Biochemist: Which surface of the target, an anti-sigma factor antagonist from Cyanophyceae, does this 94-residue minibinder cover?

The target sequence is: MRIEVMQPIGHLDATSTNYFRQQASDVLDRKPDVLLIDLQHLKQMDSSGLGALIFALRTSKAIGCKFALCSISEYVDFLLEVTSMKTLFEVFENRSHFEHSLKQA

The starting binder is: SEDDEPVWELTEEELLRRRKRLARRHPEEYDDIKKFVVRLARKGYDDLEILKRLKKEFFAKYADSAEKRRVVRRFLQLMIDPGVFLAVLRDGLQ

Predicted starting complex, target first:
């Protein structure tokens, strides 16, 4: 099982979403089994940042790659709640909880 | 309609235009939201805390009206954008 982890730092907004999309595309071109987005160092995100996460989710699904988020902040949780997107993403408390879930499958 | 397009597909300029249209359509709700945002900003709450309290208080305030709760949710979706939040704050300070 090949697991790729992306850990965006600082901002996922209009100034950085293109970079994130390119990184996600590069990672997924390697055809991993799992892509985890670890958000523990993300300080800000806006609606364009949500668009970037949806892009990564769709691209992962297209190649049969499992997609998950972990370590979401209260801000990201609020964003997912008010946009009704919580159910689209598999979300784990942190990376360790995600890794534990793989052993339980 | 263009007002049903997901906010994550919009530029900030488009979000600001949608805010204006929504405010014109729902002036009483927008006036209440502006006053609430200013009041909490003056108390030193940050943007996220203001948004969380806005949702909680206004969903309670409008418990009798699903339509008004939908309007509040639409404003919240727009106000996640920092530029939109600032525009609402500026409107309330005038």

Structural biologist: It covers a largely hydrophobic, mostly helical surface with acidic edges. The binder's Trp8 lies against target Leu50, Gly51, Ile54, Thr83 and Met85, while its third and fourth helices cover target Glu74, Tyr75, Phe78, Leu79, Glu81 and Val82. All structures and changes in binding here come from prediction, not measurement.

Biochemist: What happens with L48W and Q77W together?

Structural biologist: The modelled interface deteriorates sharply. In the starting binder, Leu48 rests against target Glu74, Tyr75 and Phe78, and Gln77 touches target Val82 and hydrogen-bonds to its backbone. The mutant cannot be placed reliably. Tryptophan may be too bulky at either site, but neither replacement can be blamed alone.

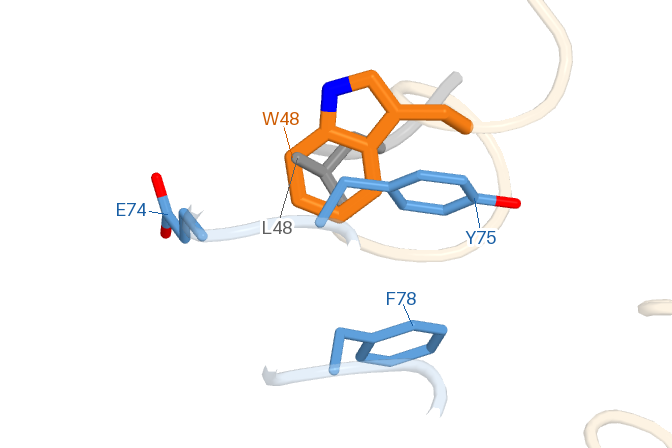
L48W is shown with the old side chain gray, the new one orange, and target Glu74, Tyr75 and Phe78 blue. Here and below, any dashes link polar atoms that lie close in one sampled model; the discussion ignores those that don't recur across predictions.

Biochemist: And W8H, in the loop near the binder's N-terminus?

Structural biologist: It is expected to hurt. Histidine still meets target Leu50, Gly51, Ile54 and Met85 but loses Thr83, and binder Ile80 loses target Val82. The smaller, more polar ring probably covers this patch less well.

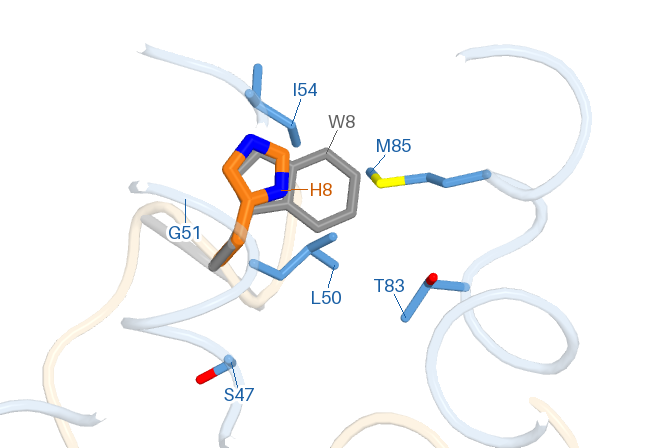
W8H is shown with target Leu50, Gly51, Ile54, Thr83 and Met85.

Biochemist: What does L15Y do in the binder's first helix?

Structural biologist: It is strongly disfavored by the calculation. Leucine only grazes target Ser47, and with tyrosine no dependable arrangement of the complex emerges. So slight a contact does not explain so large an effect.

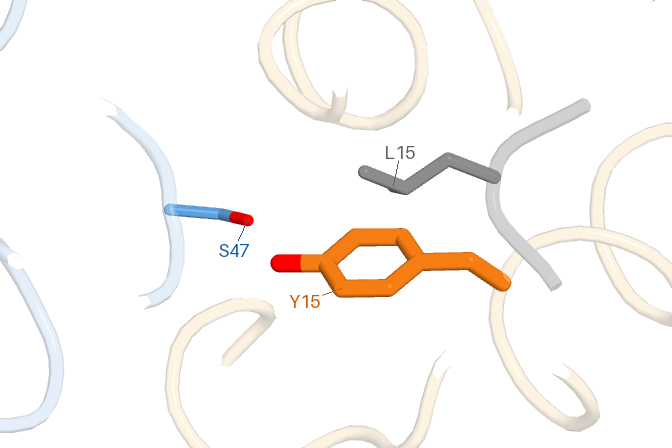
L15Y is shown beside target Ser47.

Biochemist: How about L15K at the same position?

Structural biologist: The modelled interface improves, making this the best design so far. Lys15 hydrogen-bonds to target Ser47, and binder Asp81 gains hydrogen bonds to that serine's side chain and backbone. A flexible chain ending in an amine seems to suit this polar spot better than leucine or a rigid aromatic ring.

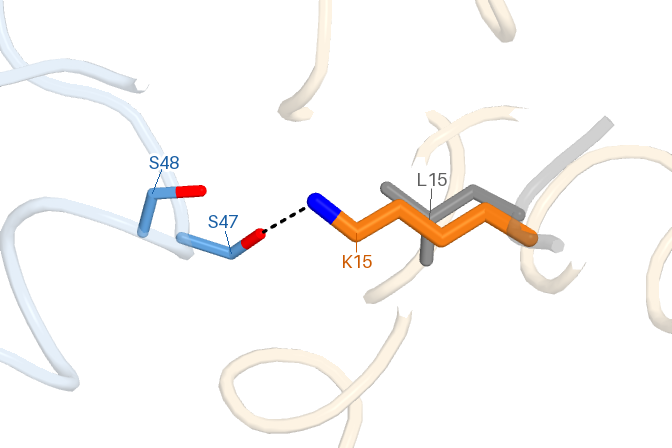
L15K is shown with target Ser47 and Ser48.

Biochemist: With Lys15 in place, what does W8M do?

Structural biologist: It is predicted to destabilize the complex. Methionine reaches the same target residues as tryptophan, plus Ser47, but binder Gln77 no longer rests against target Val82 and Thr83. Taken with histidine, this suggests that the patch prefers a broad, flat ring.

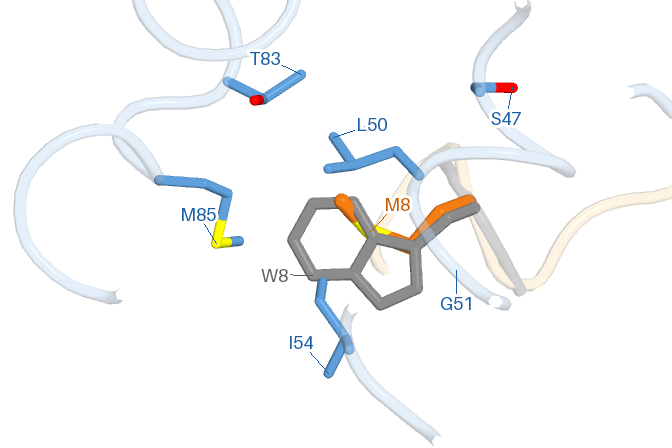
W8M is shown with target Ser47, Leu50, Gly51, Ile54, Thr83 and Met85.

Biochemist: What about L76A, in the binder's fourth helix?

Structural biologist: That is expected to hurt badly. Leu76 lies against target Val82, and with alanine the binder's placement becomes uncertain. Shortening the side chain may leave a gap at the interface or within the binder itself.

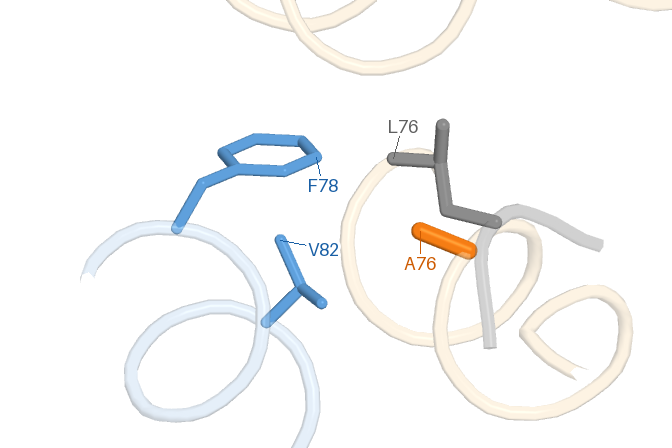
L76A is shown with target Phe78 and Val82.

Biochemist: How does the mutant with R17E and D47K fare?

Structural biologist: The calculation favors it, and both replacements carry forward. In the binder's third helix, Asp47 has no persistent target contact, whereas Lys47 hydrogen-bonds to target Tyr75. Binder position 17 makes no lasting contact as either arginine or glutamate. Lysine looks the likelier contributor, though this pair cannot establish that.

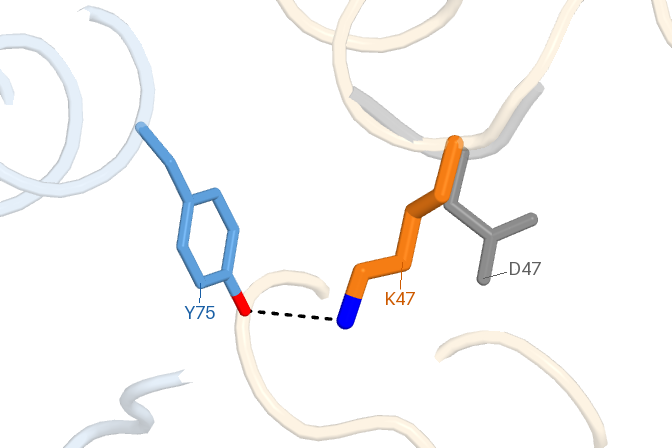
D47K is shown beside target Tyr75.

Biochemist: What does K47A do, then?

Structural biologist: The modelled interface deteriorates. Alanine cannot make the hydrogen bond to target Tyr75, and binder Ile80 loses contact with target Val82. Since binder Glu17 is unchanged, this supports a contribution from Lys47 itself, which stays.

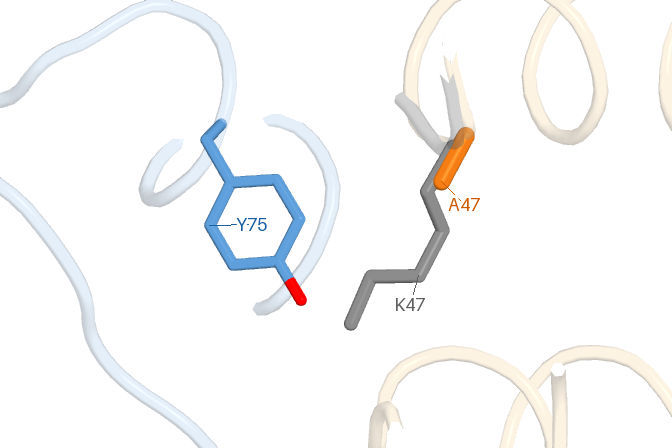
K47A is shown beside target Tyr75.

Biochemist: And V7H, back in the binder's loop?

Structural biologist: It is disfavored by the calculation. Valine touches target Ser47, and histidine adds target Thr83. However, binder Trp8 loses Thr83, and binder Ile80 loses target Val82. The new contact may come at the neighboring tryptophan's expense.

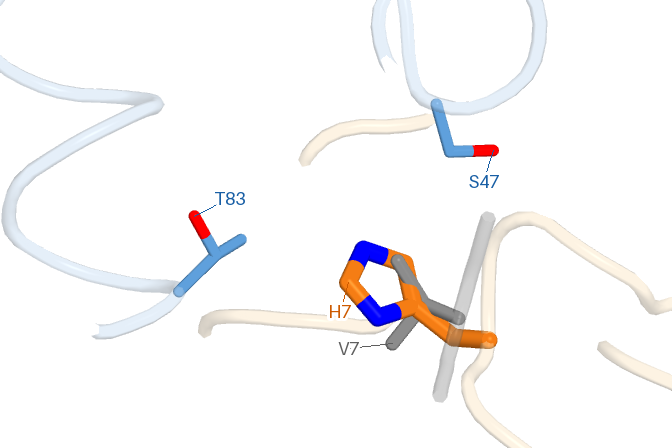
V7H is shown with target Ser47 and Thr83.

Biochemist: What happens with L48F?

Structural biologist: It is predicted to stabilize the complex and joins the best design so far. Like leucine, phenylalanine meets target Glu74, Tyr75 and Phe78, and its ring plausibly fits the aromatic pair better. That apparently outweighs losses elsewhere: binder Lys52 leaves target Phe78, while binder Ile80 gives up target Val82 and its backbone hydrogen bond to Tyr75.

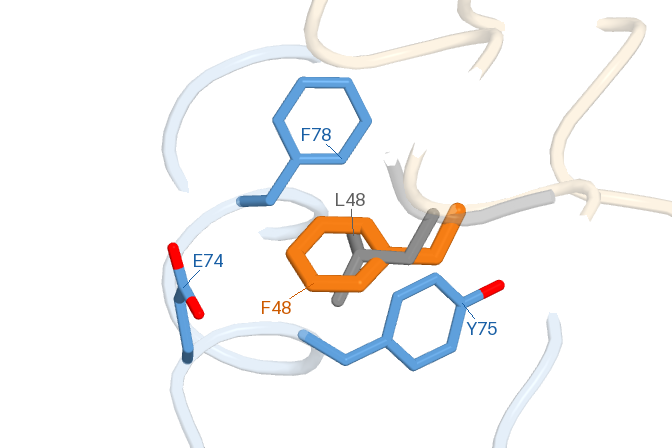
L48F is shown with target Glu74, Tyr75 and Phe78.

Biochemist: How does F48N compare?

Structural biologist: The modelled interface deteriorates severely. Where phenylalanine sits against target Glu74, Tyr75 and Phe78, asparagine yields no trustworthy bound structure. A small polar amide is probably a poor partner for those rings.

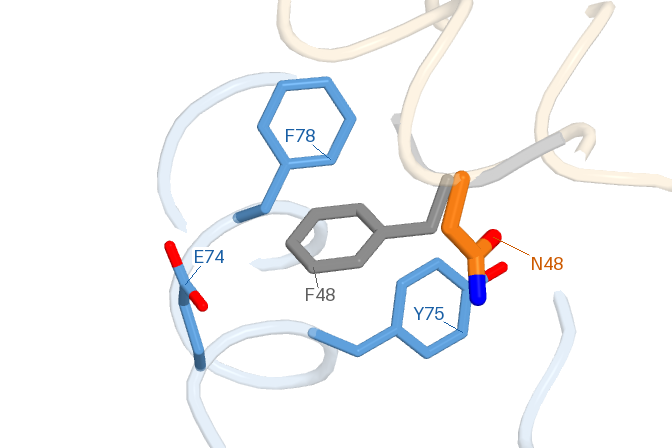
F48N is overlaid on the earlier design's pose, with target Glu74, Tyr75 and Phe78.

Biochemist: And F48I?

Structural biologist: It too is expected to hurt greatly. Isoleucine keeps target Tyr75 but loses Glu74 and Phe78, although binder Lys52 regains Phe78. Hydrophobicity alone seems insufficient: isoleucine branches closer to the backbone than leucine or phenylalanine, and may have an unsuitable shape for spanning the site.

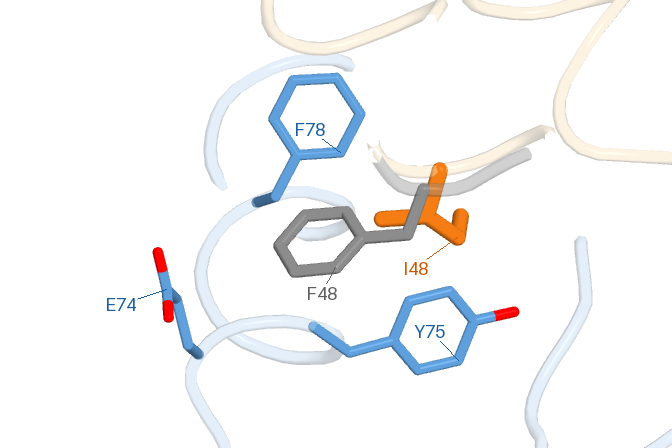
F48I is shown with target Glu74, Tyr75 and Phe78.

Biochemist: What does R73K do in the binder's fourth helix?

Structural biologist: Predicted binding is essentially unchanged. Arginine hydrogen-bonds to the backbone of target Glu81 and Val82, while lysine bonds to target Ser84 instead. One polar arrangement appears to substitute for the other, and Arg73 is retained.

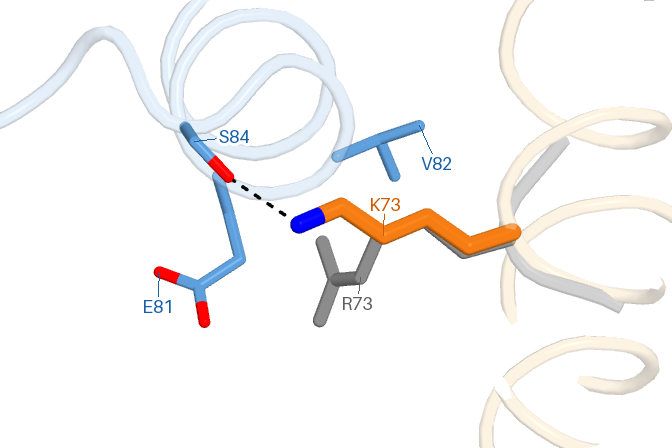
R73K is shown with target Glu81, Val82 and Ser84.

Biochemist: How about L76M?

Structural biologist: The calculation is indifferent, so leucine stays. In this design either side chain only brushes target Val82, and the mutant loses binder Lys55's contact with that valine. Set against alanine, this suggests that hydrophobic bulk matters here, perhaps to support the binder's own helices.

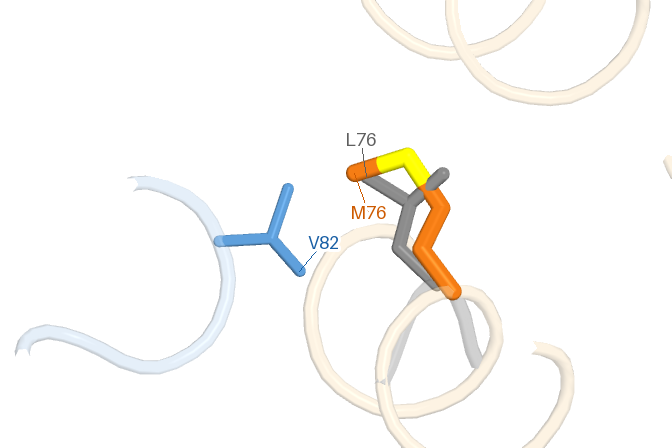
L76M is shown beside target Val82.

Biochemist: What comes of combining W8E and F48E?

Structural biologist: The pair is predicted to destabilize the complex greatly. Beforehand, binder Trp8 covers target Leu50, Gly51, Thr83 and Met85, and binder Phe48 covers target Glu74, Tyr75 and Phe78. The mutant has no well-defined docking position. Burying carboxylates on mostly nonpolar patches is probably costly, though their separate effects are unknown.

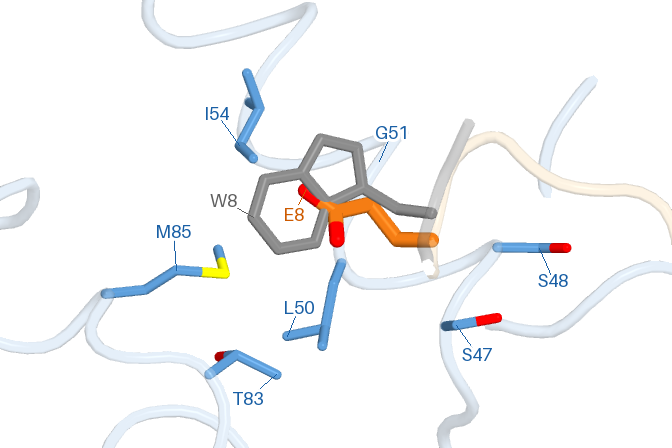
W8E is overlaid on the earlier design's pose, with target Leu50, Gly51, Ile54, Thr83 and Met85.

Biochemist: And I80V?

Structural biologist: That is expected to hurt. Valine keeps isoleucine's contacts with target Asp46 and Leu79, and even adds a backbone hydrogen bond to target Tyr75. The contacts do not explain the result, although the shorter side chain may fill the space less well.

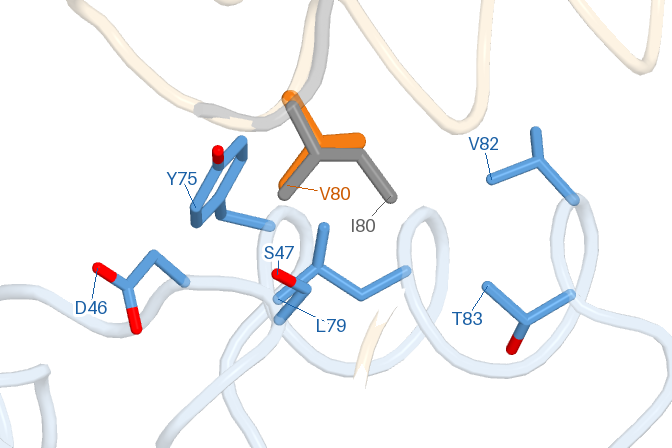
I80V is shown with target Asp46, Tyr75, Leu79 and Val82.

Biochemist: What about W8N together with F48I?

Structural biologist: The calculation strongly disfavors it. The binder gives up the ring over target Leu50 and Met85 and the ring against target Tyr75 and Phe78, and its placement becomes unreliable. F48I is already very damaging alone, so asparagine's share is unclear.

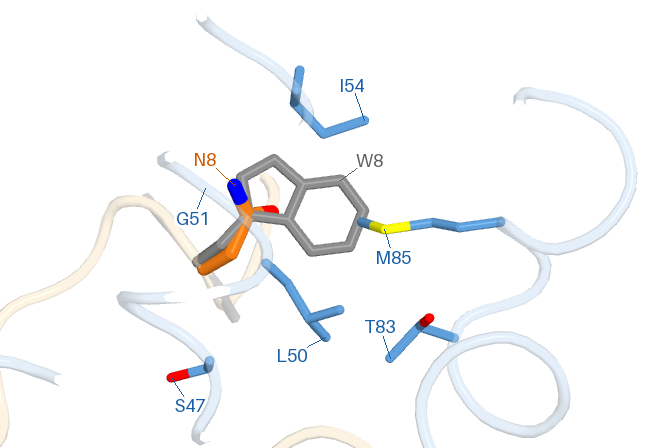
W8N is shown with target Leu50, Gly51, Ile54, Thr83 and Met85.

Biochemist: Which design comes out best overall?

Structural biologist: The one carrying L15K, R17E, D47K and L48F. It is predicted to be far better than the start, with a confidently modelled interface.

Its sequence is: SEDDEPVWELTEEEKLERRKRLARRHPEEYDDIKKFVVRLARKGYDKFEILKRLKKEFFAKYADSAEKRRVVRRFLQLMIDPGVFLAVLRDGLQ

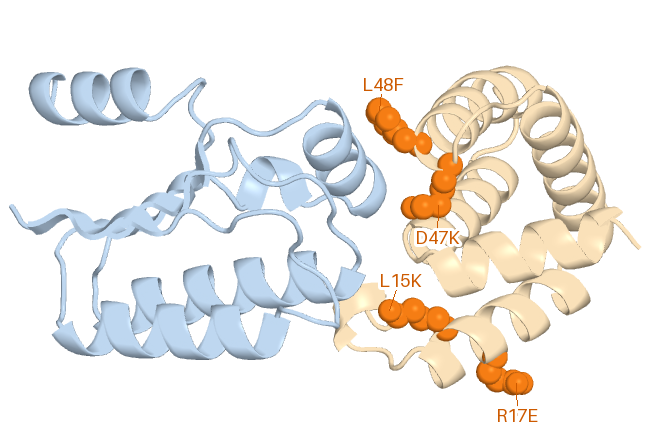
The whole final complex is shown with the target pale blue, the binder pale orange, and side chains that differ from the start as orange spheres.

Biochemist: So what does this target want from a binder?

Structural biologist: The predictions favor aromatic anchors: tryptophan at binder position 8, over target Leu50, Gly51, Thr83 and Met85, and phenylalanine at 48, against target Glu74, Tyr75 and Phe78. They also prefer isoleucine to valine at binder position 80, and a sizeable hydrophobic residue, leucine or methionine, at 76.

Around these, they favor hydrogen-bond donors: binder Lys15 for target Ser47, binder Lys47 for target Tyr75, and arginine or lysine at binder position 73. The best model also keeps binder Lys52's salt bridge to target Glu74 and binder Gln77's bond to the target Val82 backbone, though neither is tested alone.

They disfavor smaller or polar residues at the anchors, isoleucine at binder position 48, alanine at 47 or 76, histidine at 7, tyrosine at 15, and tryptophans at 48 and 77 together.